A glutamate on the last helix of the target, flanked by a lysine and a run of alanines, is the landmark of this binding site. The target is the 50S ribosomal protein L30e from Nitrososphaerota, and the binder is a nanobody of 116 residues. The structures and binding effects described here are all computed, so treat them as plausible estimates that no experiment has checked.

Target sequence: MKVLEKVIRDAVAADKYKSGVKEVLQSVKGTKLIIVSKSIDSADRAKLEEQAKAANVAVYEYHGTSVQLGKLCNKPFRITAIAIKSGTAAEIEAIMAEKEAAAAK

Starting nanobody: QVQLQESGGGLVQAGGSLRLSCAASGNIHNLIYMGWYRQAPGKEREFVAGIFYGLTSYADSVKGRFTISRDNAKNTVYLQMNSLKPEDTAVYYCAARISSFGPRYWGQGTQVTVSS

Folding the sequences together gives this model.
Amino acid sequence: MKVLEKVIRDAVAADKYKSGVKEVLQSVKGTKLIIVSKSIDSADRAKLEEQAKAANVAVYEYHGTSVQLGKLCNKPFRITAIAIKSGTAAEIEAIMAEKEAAAAK
Amino acid sequence: QVQLQESGGGLVQAGGSLRLSCAASGNIHNLIYMGWYRQAPGKEREFVAGIFYGLTSYADSVKGRFTISRDNAKNTVYLQMNSLKPEDTAVYYCAARISSFGPRYWGQGTQVTVSS
């Protein structure tokens, strides 16, 4: 079980998210975590990272495609980027810890 | 593009405390993450603690004993290590990111030895 999956599914079920590159760019302030698929175009990725840095919002690169991220969100369509508006600080910290623990090697 | 220099390692008795420092230089205006890792002889390097902006994260083995903090004015991250145990003995490495999508930059490491 991954904390990431729980946070995503809880946010989607509660309608506490924005999905799509444009929608995420418009709502970075107040976002708890931005999740981006590997399928994202490089120009869009650069825009998201710059705005996330400016707002001090953590960005998580989901390893899968936009189709796989859509499935994780329980949606029948692709999701390239999603802004998570819910989740506790402890949950977001656990997600980032898991990312950095996996990359330690 | 980012250079990291650890300091503060040394020999300490079990139950004691030590504070590590890591100063960053170079492309420091884009830092989004700084963290601490450790490697004991014959073991894989493991995550200890990290800070993403205001979010702090810890390995389970150090929670409640170690505290990470950051001085943005000095571009320095600290690891306060309390209640040290012999199993905390390792080379401690500082790491940083300037991008969520790129590699981490690494320091050279500082030795921490906890004697029983």

Residues are numbered sequentially along each chain, without an antibody numbering scheme. In the starting model, target Glu100 forms salt bridges with binder Arg97 and Arg104, accepts a hydrogen bond from Tyr37, and lies against Tyr33, Phe47 and Phe52. The nanobody's framework also meets the end of that helix, while its CDR3 loop reaches a second patch, made of target Arg45, Glu49, Val59 and Glu61. Each variant is built on and compared with the reference, the best design so far, which at first is the starting nanobody.

The first variant carries Ser100→Thr in CDR3, and the predicted effect is negative. The serine rests on target Val59 and makes a backbone hydrogen bond to Glu49. Threonine keeps both, adds another hydrogen bond to Glu49 and reaches Glu61, but neighboring binder Phe101 loses contact with Val59. The branched side chain may gain its contacts at its neighbor's expense.

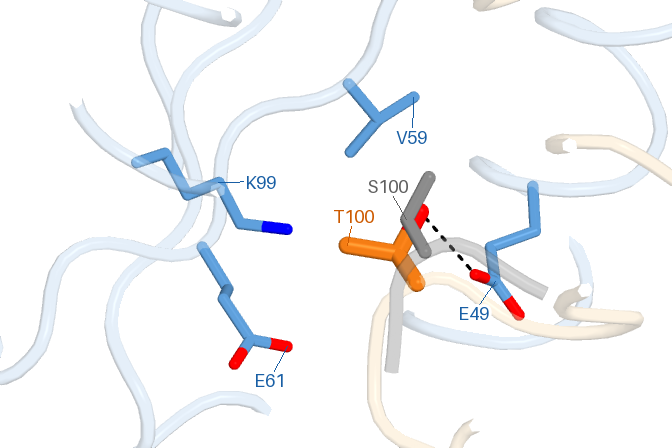
Ser100→Thr beside target Glu49, Val59 and Glu61, with the old side chain in gray, the new one in orange and target residues in blue. These views use one predicted model apiece and draw its polar contacts as dashes; the text follows the consensus of the predictions, so the two can differ.

With Tyr53→Gly in CDR2, predicted binding is reduced. The tyrosine lies across target Lys53, Asn56 and Val57, whereas glycine only grazes Asn56. Binder Leu55 picks up target Met96, but binder Phe101 slips off Glu49 and Val59. Removing the ring probably costs both local packing and some control over how the nanobody sits.

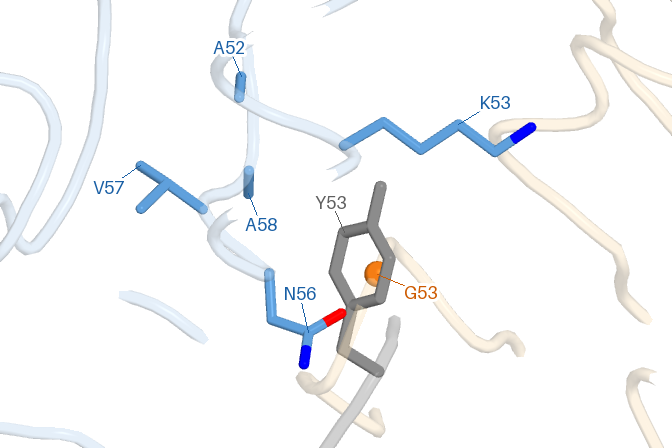
Tyr53→Gly near target Lys53, Asn56 and Val57.

Combining Thr56→Ala in CDR2 with Arg104→Pro in CDR3 leaves predicted binding essentially unchanged. Residue 56 only brushes target Glu93 in either form. Proline gives up the arginine's salt bridge to Glu100 and its packing on Ala103, while binder Phe52 and Ser100 gain contacts with target Lys99. These gains may offset the loss, or the bridge may add little when binder Arg97 already pairs with the same glutamate. The reference stays as it is.

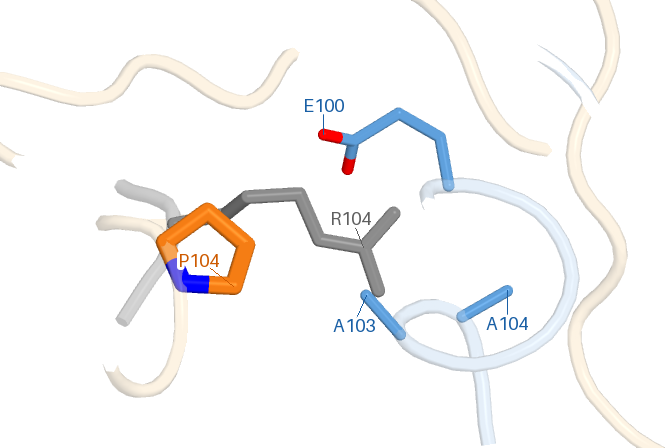
Arg104→Pro near target Glu100, Ala103 and Ala104.

Ser100→Ala is computed to be roughly neutral and is not kept. Alanine preserves the packing on target Val59 and the backbone hydrogen bond to Glu49, and adds a backbone bond to Lys99. The serine hydroxyl thus seems dispensable. Set beside the threonine result, this suggests that small size matters more here than polarity.

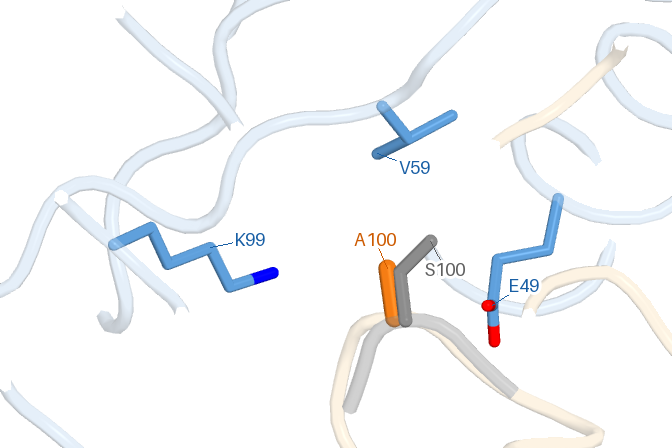
Ser100→Ala with target Glu49, Val59 and Lys99.

The pair Ser100→Leu and Phe101→Glu is predicted to diminish binding greatly. In the reference, the phenylalanine covers target Val59 and packs against Arg45, Glu49 and Glu61. The variant cannot be placed reliably on the target, so its contacts are unknown. A carboxylate near two glutamates could be repelled, and leucine could crowd position 100, but the two effects cannot be separated.

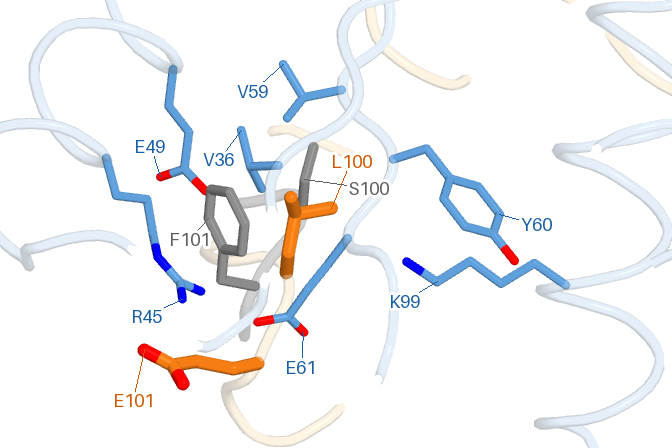
Ser100→Leu and Phe101→Glu near target Arg45, Glu49, Val59 and Glu61.

Introducing Asn30→Trp in CDR1 together with Arg104→Trp is computed to be strongly unfavorable. The asparagine had only a glancing contact with target Lys53, and the arginine engaged Glu100 and Ala103. No dependable binding arrangement emerges with the tryptophans. Since the earlier proline variant tolerates losing the salt bridge, bulk at one or both positions is the likelier explanation.

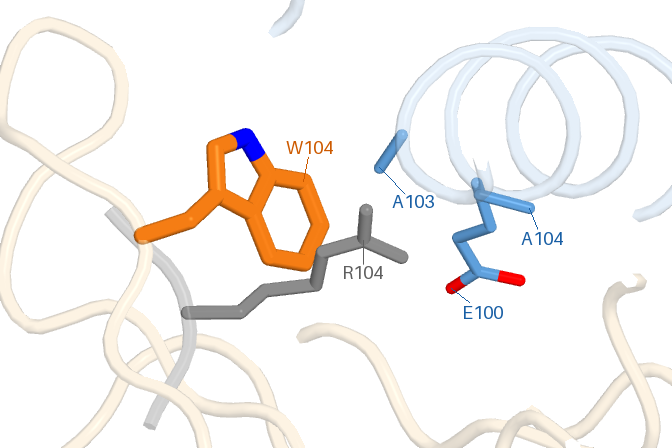
Arg104→Trp near target Glu100, Ala103 and Ala104.

For Ile32→Arg in CDR1 with Tyr53→Leu, the predicted effect is negative. The isoleucine scarcely reaches target Glu49 and Lys53, whereas arginine packs against both and forms a salt bridge and a hydrogen bond with Glu49. Binder Gly54 also gains a backbone bond to target Asn56. Leucine, however, keeps Lys53 and Asn56 while losing Val57. The smaller side chain may be responsible, or the cost of stripping water from arginine may exceed its return. A new salt bridge does not guarantee a better design.

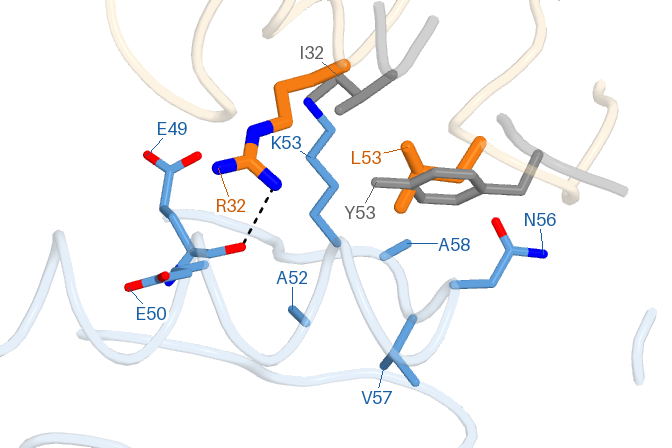
Ile32→Arg and Tyr53→Leu among target Glu49, Lys53, Asn56 and Val57.

Arg104→Phe on its own gives sharply reduced predicted binding. The arginine's contacts with target Glu100 and Ala103 give way to a complex too uncertain to interpret. This single substitution shows that an aromatic ring at 104 is enough to cause a large predicted loss. Given the proline result, the ring probably disturbs the loop or its approach to the helix.

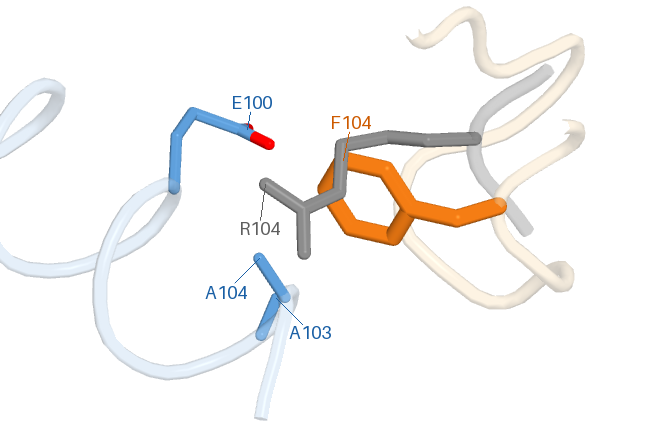
Arg104→Phe beside target Glu100, Ala103 and Ala104.

When Ser99→Arg and Phe101→Arg are made together in CDR3, the predicted effect is strongly negative. The serine donated a hydrogen bond to target Glu49, and the phenylalanine covered the patch around Val59. The variant settles into no trustworthy position. Although the patch holds two glutamates, it also holds target Arg45, and two long, positively charged side chains may suit it poorly.

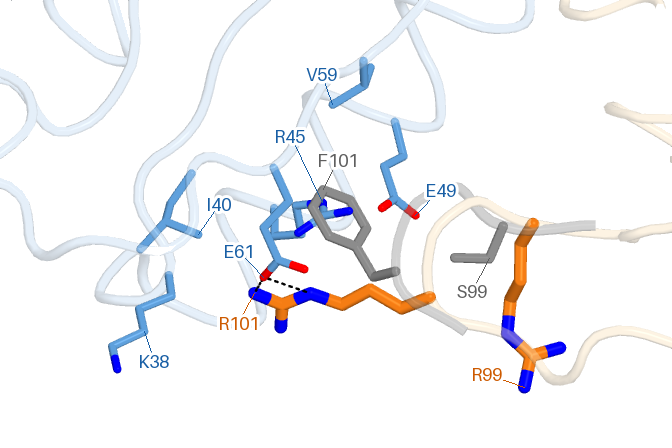
Ser99→Arg and Phe101→Arg near target Arg45, Glu49, Val59 and Glu61.

Tyr33→Leu in CDR1 with Phe101→Asp is likewise computed to be highly unfavorable. Two packing rings are removed, one from target Glu100 and one from the Val59 patch, and the modelled complex becomes unreliable. Every charged residue tried at 101 has now accompanied a large predicted loss. That hints at a nonpolar preference, although each came with a second substitution.

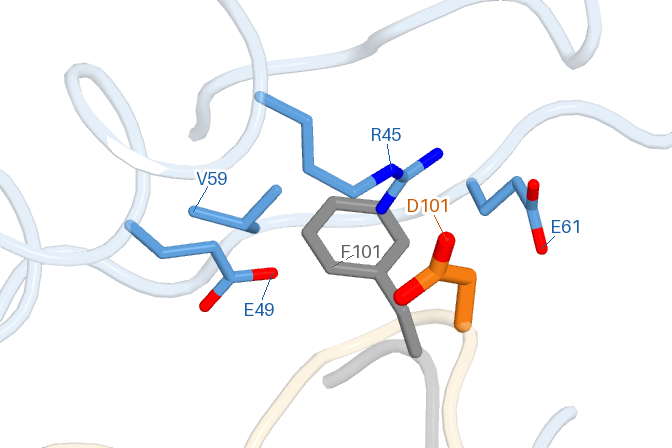
Phe101→Asp facing target Arg45, Glu49, Val59 and Glu61.

The variant with Leu55→Phe in CDR2 and Ser99→Ala is predicted to diminish binding substantially. Phenylalanine packs on target Glu93 just as leucine does, while alanine loses the hydrogen bond to Glu49 and hardly reaches that residue. Farther away, binder Arg45 loses its bond to the backbone of target Ala104, and binder Phe101 leaves Glu49 and Val59. Such scattered losses suggest that the whole nanobody shifts, and either substitution could be the cause.

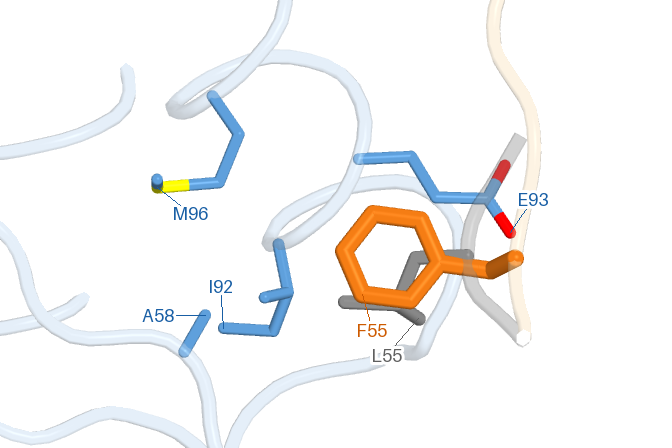
Leu55→Phe near target Ile92, Glu93 and Met96.

With Phe52→Tyr in CDR2 and Phe101→Leu, predicted binding is improved. Tyrosine retains the ring's packing on target Met96 and Glu100 and adds hydrogen bonds to Lys99 and Glu100. Leucine no longer touches Glu61, but still packs on target Arg45, Glu49 and Val59, and its backbone now bonds to the first two. Binder Ser100 also gains a backbone bond to Lys99. Both substitutions appear to preserve nonpolar packing while allowing new polar contacts, though their shares of the gain are unknown. This variant becomes the reference.

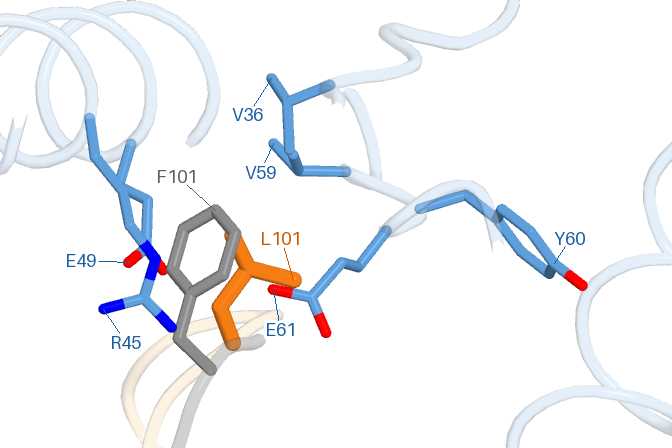
Phe101→Leu against target Arg45, Glu49 and Val59.

Against this reference, Tyr33→Arg with Tyr58→His in CDR2 has a strongly negative predicted effect. Tyr33 packs on target Glu100, while Tyr58 only skims Ala97. The variant yields no credible arrangement in which to read new contacts. An arginine at 33 could in principle pair with Glu100, but it would add positive charge near binder Arg97 and target Lys99. Both variants lacking Tyr33 fare badly, though neither isolates it.

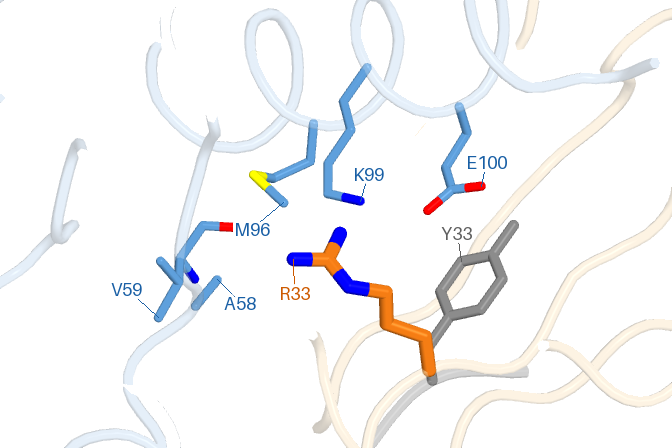
Tyr33→Arg near target Met96, Lys99 and Glu100, with the variant superimposed on the reference's position.

The single substitution Asn30→Ser is computed to be favorable. In the current reference, the asparagine packs against target Lys53, whereas the serine makes a backbone hydrogen bond to it. A shorter side chain plausibly lets the main chain of CDR1 approach the lysine. Ser30 joins Tyr52 and Leu101 in the reference.

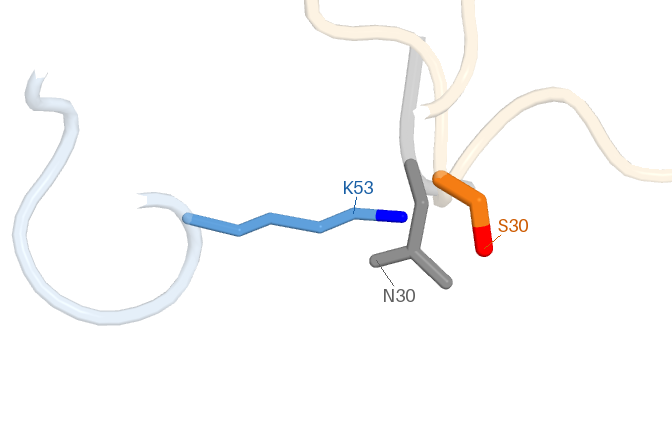
Asn30→Ser next to target Lys53.

Arg104→Pro, now tested alone, leaves predicted binding about the same. The arginine's salt bridge to target Glu100 disappears, as do its packing and hydrogen bond with Ala103, and proline makes no lasting contact. These interactions evidently bring little net benefit, or proline compensates by stiffening the loop. The reference retains the arginine.

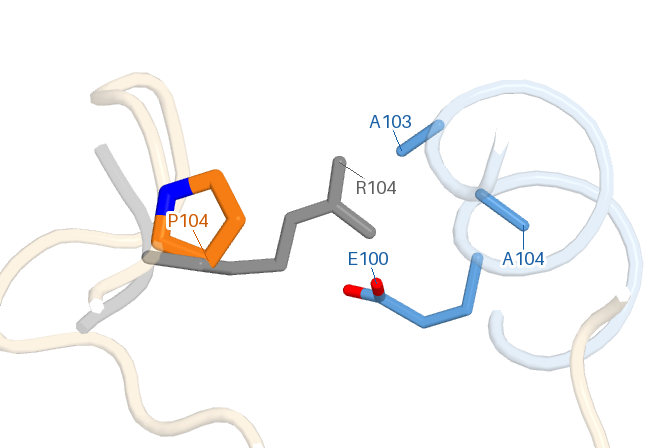
Arg104→Pro alongside target Glu100, Ala103 and Ala104.

Gly54→Asn in CDR2 with Ser99→Leu is predicted to boost binding. The glycine has no stable contact, and asparagine only just reaches target Glu93. Leucine trades the serine's hydrogen bond to Glu49 for packing against it, a reminder that a glutamate has a nonpolar stem as well as a charged tip. Binder Arg45 gains a bond to the backbone of target Lys105, and Tyr52 now packs on Lys99. Leucine makes the more direct contact, but the improvement belongs to the pair, and both are kept.

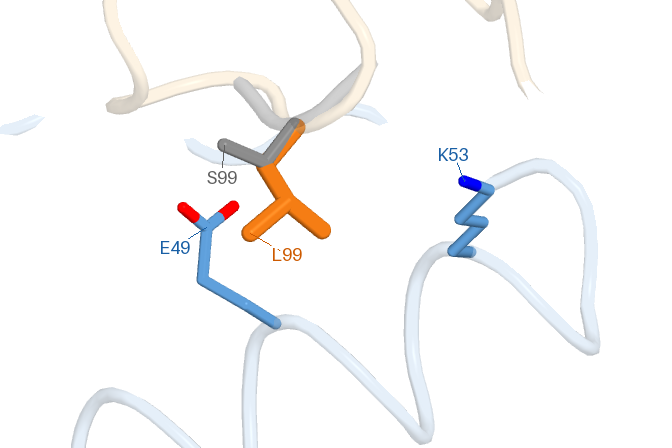
Ser99→Leu near target Glu49 and Lys53.

This last reference is the best design overall. It carries Asn30→Ser, Phe52→Tyr, Gly54→Asn, Ser99→Leu and Phe101→Leu. Its interface is modelled with confidence, and its predicted binding is much improved over the start.

Final nanobody: QVQLQESGGGLVQAGGSLRLSCAASGNIHSLIYMGWYRQAPGKEREFVAGIYYNLTSYADSVKGRFTISRDNAKNTVYLQMNSLKPEDTAVYYCAARILSLGPRYWGQGTQVTVSS

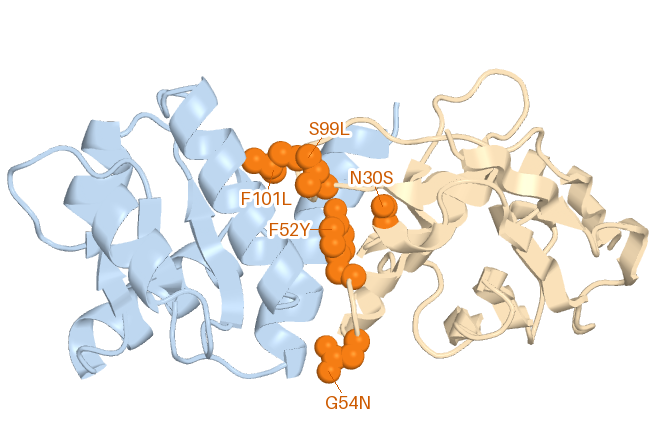
The final complex, with the target in pale blue, the nanobody in pale orange and side chains that differ from the start as orange spheres.

The predictions favor a binder that surrounds target Glu100 with aromatic rings and polar partners, here Tyr33, Tyr37, Phe47, Tyr52 and Arg97, while framework Glu44 and Arg45 hold the target's C-terminus. On the patch around target Glu49 and Val59, they favor leucines at binder positions 99 and 101, with a small residue such as serine or alanine between them and backbone groups supplying hydrogen bonds. Near target Lys53, Asn56 and Val57, they favor a small serine at binder position 30 and a full tyrosine ring at 53.

They disfavor an aromatic ring at binder position 104, although arginine and proline serve about equally there, and they disfavor threonine at 100 and glycine at 53. Charges at 99 or 101 and replacement of Tyr33 also look risky, on the weaker evidence of paired substitutions. Despite its many charged residues, this surface is predicted to reward close packing and well-placed hydrogen bonds more reliably than added charge.